The starting design is a 75-residue minibinder that lays a short strand alongside a strand of its target, metazoan small nuclear ribonucleoprotein G, and rests its second helix on the neighbouring surface.

Target: MSKTHPPELKKFMDKEMELKLNGNRRISGVLRGFDPFMNMVIEDAIEILKTGEQNRLGMVVIRGNSVVIMEPKERI

Starting design: GELEKLRKELEKEMEKLKEDFSIEFDENDEYLDILRVKGPAKVKSKARRQELLKQAQKVKDIIDKIREVEEELAQ

Folding the sequences together gives this model.
Amino acid sequence: MSKTHPPELKKFMDKEMELKLNGNRRISGVLRGFDPFMNMVIEDAIEILKTGEQNRLGMVVIRGNSVVIMEPKERI
Amino acid sequence: GELEKLRKELEKEMEKLKEDFSIEFDENDEYLDILRVKGPAKVKSKARRQELLKQAQKVKDIIDKIREVEEELAQ
């Protein structure tokens, strides 16, 4: 894993994000921290289940190598 | 053996996360991809969030090593 920070993560700080993880898991929330491994602290996280049901998770740490896609909810 | 040592180390690091950051582990998450913070007041500062990320990476590294050893034994 690269030791350099991806430039995209820094500009996404404090932005509401949508994340797609391995296994088609979907999380939305606000990016509050990250590290060189792309591990992320997400505040007010909501998991969107395959049934469409939403589970409020609160604050979470997302493991960096599980993220397939991440995008800001609002275009930047 | 090596697996027993690694599993004991994993348990120790997971317990530190529970104690220091009030992390809740989802037993259905094979790779612990999502760690819930039950006490977010413990991670309000930037410094505490960085410490949390560092400790979470330690757990990930141990899980990856366990997986590697398990794959070698299955060959």

All structures and binding outcomes here are computed, and none has been measured. Binder Asp33, Leu35 and Val37 pair backbone to backbone with target Arg63, Val61 and Met59. Each design mutates the current lead, initially this starting binder.

D33A+L52F changes loop residue Asp33, which salt-bridges target Arg63 and touches Ser66, and helix residue Leu52, which rests on target Val61. Once the pair is introduced, the predicted interaction weakens sharply. No reliable pose emerges, so contacts cannot explain the loss or separate the two mutations.

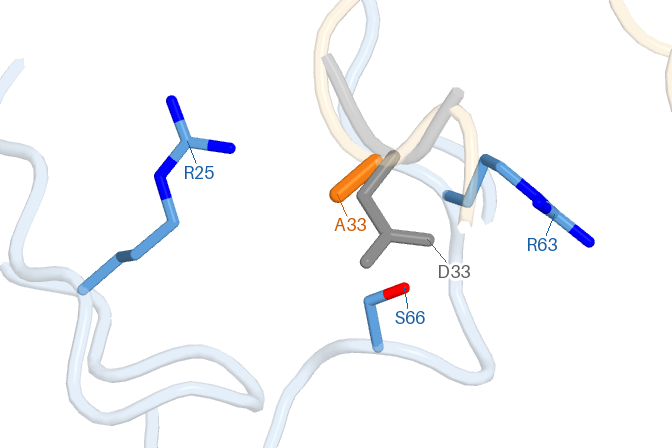
D33A beside target Arg25, Arg63 and Ser66, with the old side chain gray, the new one orange and target residues blue. Throughout, dashed lines are the polar contacts of just the one model drawn; the description keeps to bonds found in a majority of the models.

R49D+Q57V alters the second helix, where Arg49 hydrogen-bonds to the target's Arg32 backbone and Gln57 to target Asn39. Predicted binding trails that of the current lead by far. The binder cannot be placed with confidence, perhaps because both polar anchors are replaced.

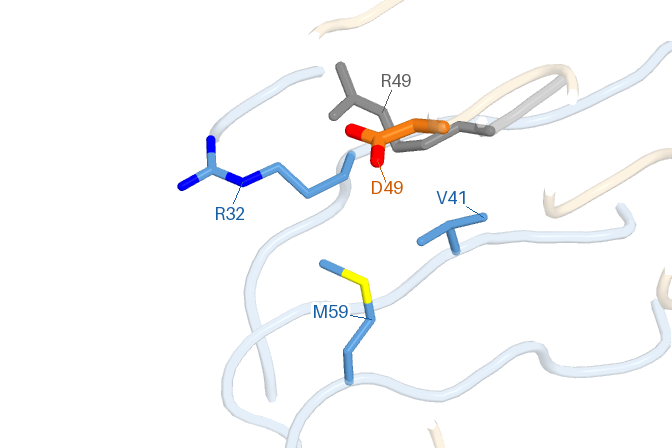
R49D with target Arg32, Val41 and Met59.

P40E replaces a loop proline lying against target Met59. Should it be made, recognition is expected to stay about the same. Glu40 keeps the contact and hydrogen-bonds to the Met59 backbone, apparently for little gain, and is not retained.

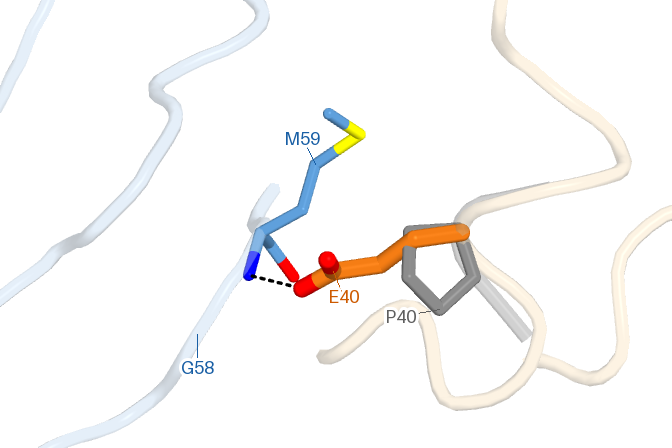
P40E with target Gly58 and Met59.

M14K+G39D changes a first-helix residue and a loop residue, neither in steady contact with the target. Once both are introduced, the modelled interaction strengthens, and this design becomes the current lead. The new residues make no steady contact either, leaving the gain unexplained.

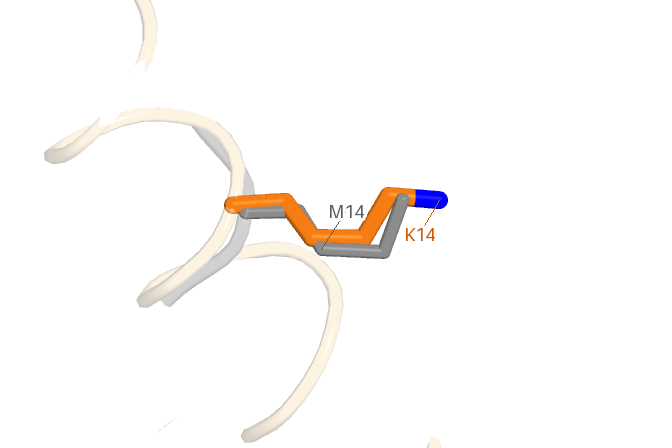
M14K, with no target residue near enough to draw.

L35I+R36V alters the strand, where Leu35 lies on target Val61 and Arg36 touches target Leu57 and hydrogen-bonds to its backbone. Computed binding falls behind the lead's. Ile35 keeps only the backbone pairing, and Val36 merely grazes the target, suggesting that these beta-branched side chains lack the reach.

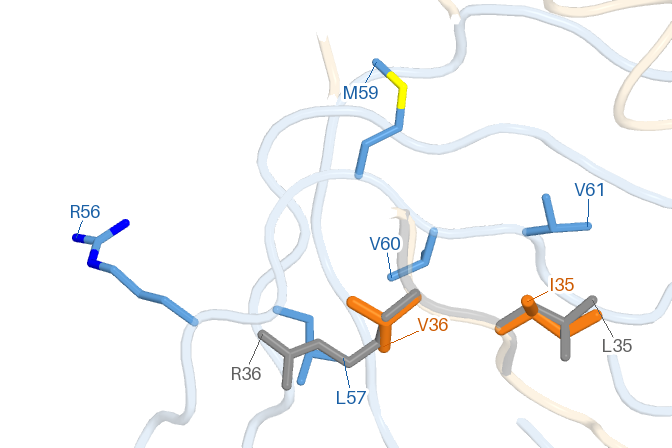
L35I+R36V with target Leu57, Met59, Val60 and Val61.

V43L+L52D replaces residues resting on target Met59 and Val61, respectively. Should both be made, recognition is predicted to deteriorate severely. The pose shifts, Leu43 moves to target Val41, Asp52 has no steady contact, and binder Arg36 loses target Leu57. A carboxylate probably suits this hydrophobic patch poorly, though its effect is not isolated.

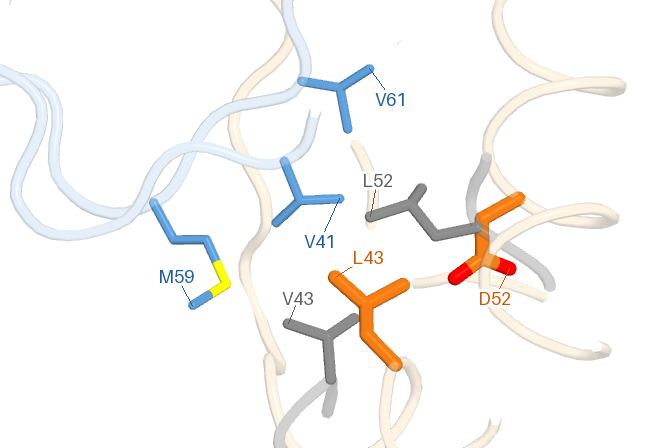
V43L+L52D with target Val41, Met59 and Val61.

R36M+V37L+Q57D changes the partners of target Leu57, Met59 and the Phe37/Asn39 pair, respectively. With these introduced, the predicted interaction weakens greatly. Met36 and Leu37 find hydrophobic contacts, but Asp57 turns to a salt bridge with target Arg63, and binder Val43, Arg49 and Gln50 all lose contacts. The helix may be less well seated.

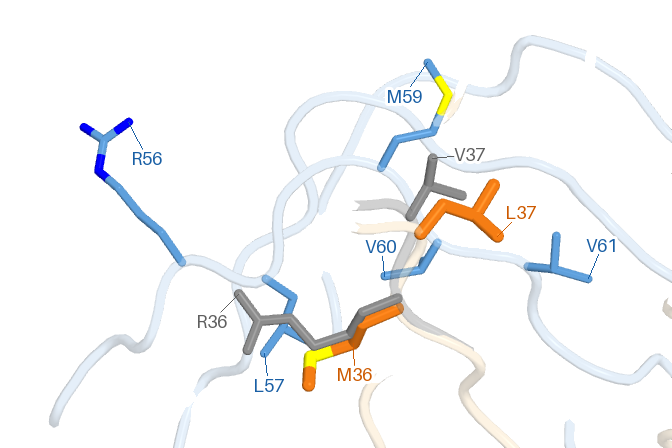
R36M+V37L with target Leu57, Met59, Val60 and Val61.

L32H replaces a loop residue that only brushes target Arg63. Predicted binding resembles that of the current lead, which stays in place. His32 is equally peripheral, which may be why the swap matters little.

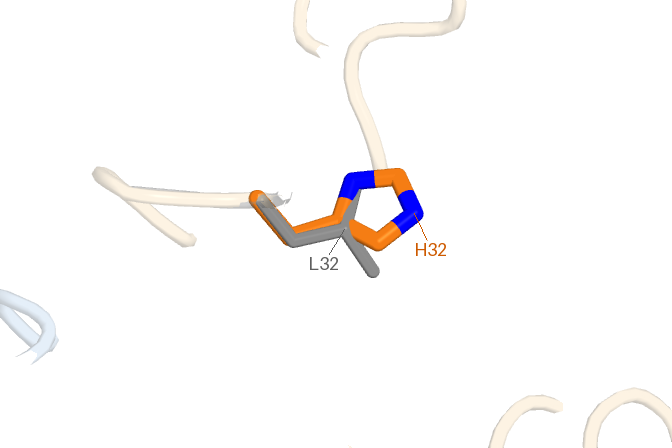
L32H, with no target residue within drawing range.

P40E is now made on the M14K+G39D lead, where the proline still touches target Met59. Recognition is expected to continue essentially unaltered, and the mutation is left out. Glu40 again bonds to the Met59 backbone, now near the like charge of target Glu43. In both backgrounds the added bond seems worth little.

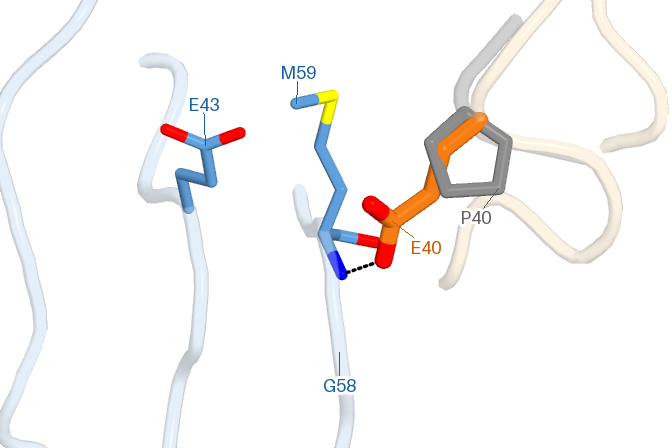
P40E with target Glu43, Gly58 and Met59.

L53H changes a helix leucine nestled among target Phe34, Asp35, Asn39, Met40 and Val41. Once it is introduced, the modelled interaction weakens drastically. His53 hydrogen-bonds to Asn39 but leaves the other partners, and binder Arg49, Gln50 and Gln57 each lose a contact. A flat, polar ring probably cannot fill the site as leucine does.

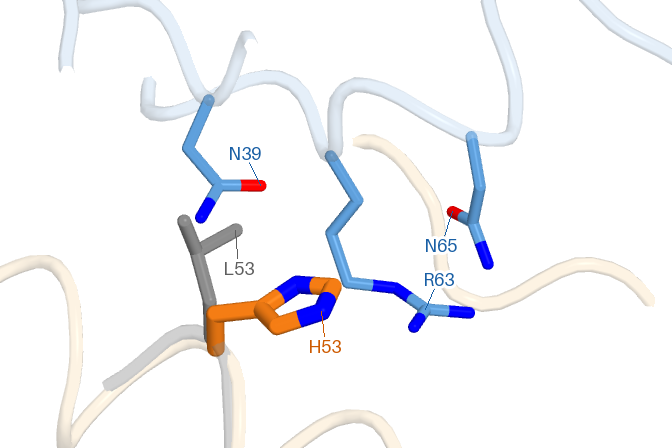
L53H, with the old binder laid onto the new pose, beside target Asn39, Arg63 and Asn65.

D33Q+V37L flanks the strand, where Asp33 now pairs with target Arg63 without a salt bridge and touches Ser66, and Val37 pairs with target Met59. Predicted binding trails the lead's. Both backbone bonds survive and Leu37 adds target Val60, but Gln33 loses Ser66. Either larger side chain may fit less well.

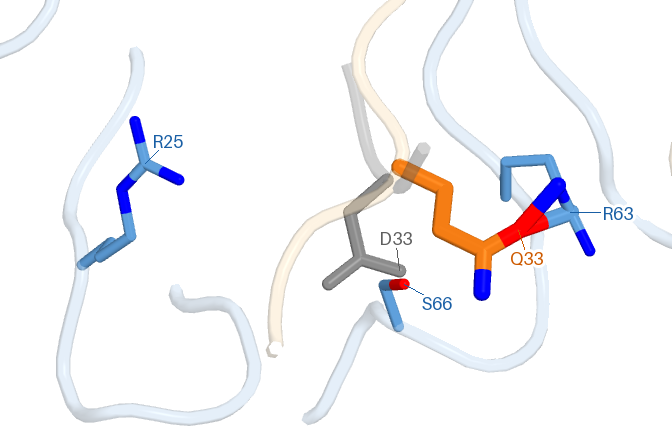
D33Q with target Arg25, Arg63 and Ser66.

D33Y+K60D changes two neighbours of target Arg63, one paired with its backbone and one leaning on it from the helix. Should they be made, recognition is predicted to deteriorate. Asp60 gains a salt bridge to Arg63 as binder Asp64 loses its own, and Tyr33 touches Arg63 without the backbone bond. The new acid seems only to replace an existing interaction.

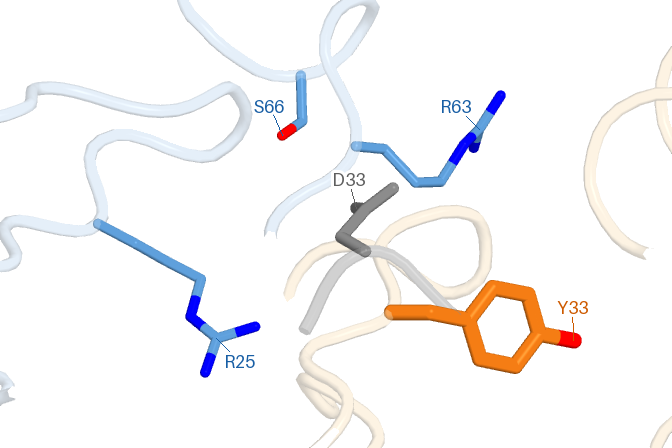
D33Y with target Arg25, Arg63 and Ser66.

D33L+L35Y+R49Y replaces residues hydrogen-bonded to the target backbone at Arg63, Val61 and Arg32. Once these are introduced, the computed interaction weakens. Strand pairing holds, while Tyr49 reaches target Met59 but drops the Arg32 bond. That loss may contribute, although no mutation is isolated.

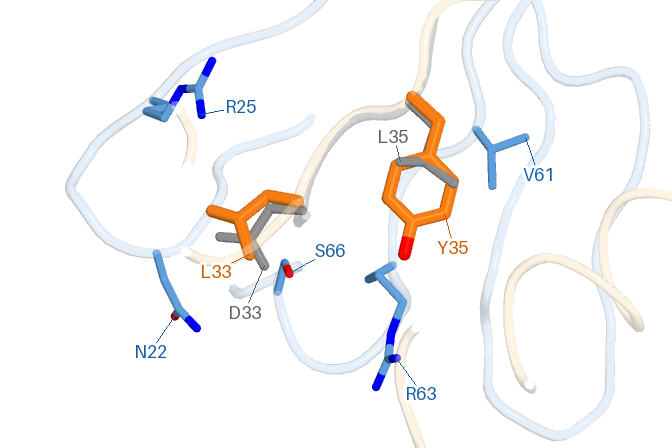
D33L+L35Y with target Val61, Arg63 and Ser66.

D33K+L53V changes the aspartate beside target Arg63 and Ser66 and the leucine between target Phe34 and Val41. Predicted binding falls far short of the lead's. Lys33 keeps its contacts and adds a bond to the target's Asn22 backbone, whereas Val53 retains only target Asp35 and Asn39. Valine is probably too short, though a lysine near target arginines may also cost something.

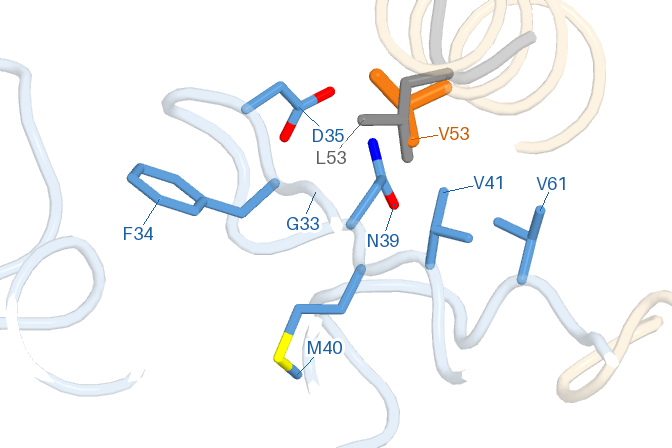
L53V with target Phe34, Asp35, Asn39, Met40 and Val41.

K60R replaces the helix lysine resting on target Arg63. Should it be made, recognition is expected to improve, so it joins the current lead. Arg60 stays against Arg63 and hydrogen-bonds to target Asn39. The longer reach of its guanidinium group apparently outweighs the adjacent like charge and the loss of binder Asp64's salt bridge.

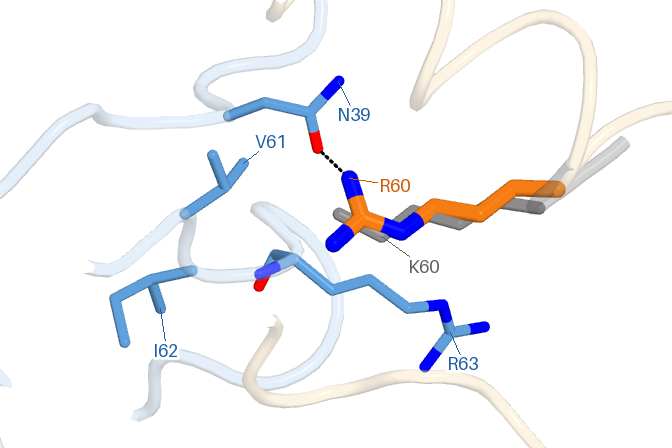
K60R with target Asn39 and Arg63.

Y31I changes a loop tyrosine that lies on target Arg63 in this lead. Once it is introduced, the predicted interaction weakens. Ile31 scarcely reaches Arg63, suggesting that the broad aromatic ring gives the arginine a better surface.

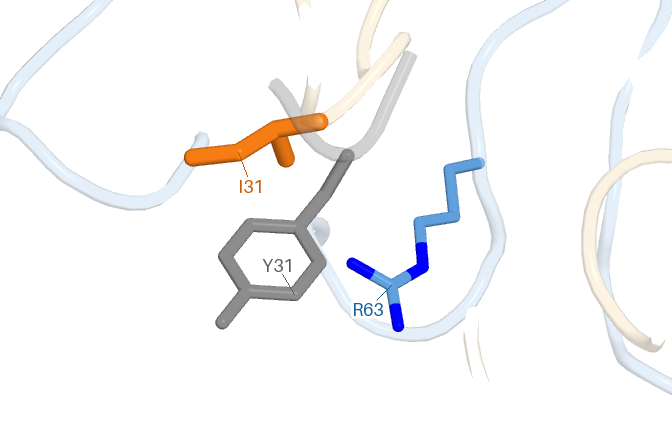
Y31I with target Arg63.

D33Q+I34F+Q57I alters Asp33, again salt-bridged to target Arg63; Ile34, seated on target Leu21, Val60 and Ile62; and Gln57, bonded to target Asn39. Modelled binding trails the lead's by a wide margin. Gln33 and Phe34 find extra partners, but the salt bridge, the Asn39 bond and binder Gln50's bond to target Phe34 disappear. The added contacts seem unable to make up for these.

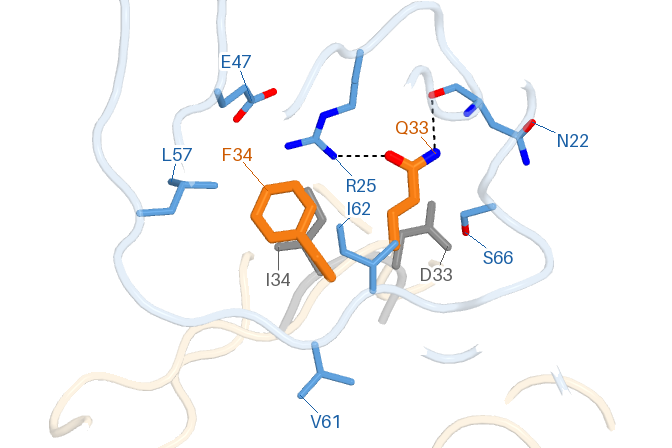
D33Q+I34F with target Asn22, Arg25, Leu57, Ile62 and Ser66.

V43Y+V59L+R60Y changes Val43 on target Met59, Val59 with no steady contact, and Arg60 against target Asn39 and Arg63. Should all three be made, recognition is predicted to improve, making this the current lead. Tyr43 stays on Met59, Leu59 remains unengaged, and Tyr60 lies against Asn39 and Arg63. Binder Asp64 regains its salt bridge to Arg63, while Asp33 loses its own and Tyr31 its contact. Removing a like charge while keeping the packing may help, but the credit belongs to the set.

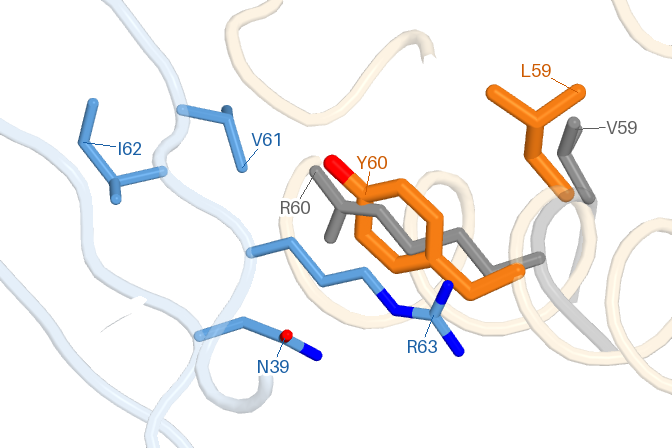
V59L+R60Y with target Asn39, Val61, Ile62 and Arg63.

The best design overall carries M14K+G39D+V43Y+V59L+K60Y, has a confidently modelled interface, and is predicted to bind far better than the start.

Final design: GELEKLRKELEKEKEKLKEDFSIEFDENDEYLDILRVKDPAKYKSKARRQELLKQAQKLYDIIDKIREVEEELAQ

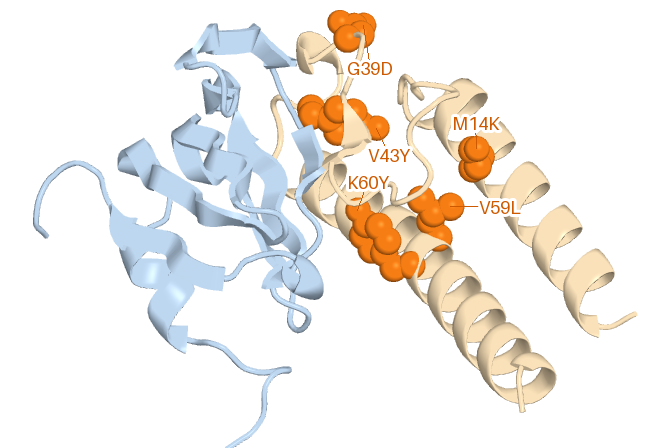
The final complex, with the target pale blue, the binder pale orange and side chains that differ from the start as orange spheres.

The predictions favor a binder that pairs its backbone at positions 33, 35 and 37 with target Arg63, Val61 and Met59, and covers that strand's hydrophobic side chains with Ile34, Leu35, Val37 and Leu52. On the helix, they favor leucine at 53 to fill the site between target Phe34 and Val41, flanked by the hydrogen bonds of binder Arg49, Gln50 and Gln57. Binder position 60 does best with a large side chain spanning target Asn39 and Arg63, and position 31 prefers tyrosine to isoleucine. Positions 32 and 40 tolerate the substitutions tried, and 43 accommodates tyrosine.

The predictions disfavor histidine at binder position 53. On the weaker evidence of combined mutations, they also disfavor shortening Leu53, putting an acid at 52, and replacing Asp33, Arg36, Arg49 or Gln57. Extra contacts elsewhere are no assurance of better predicted binding when the strand or helix loses its existing anchors.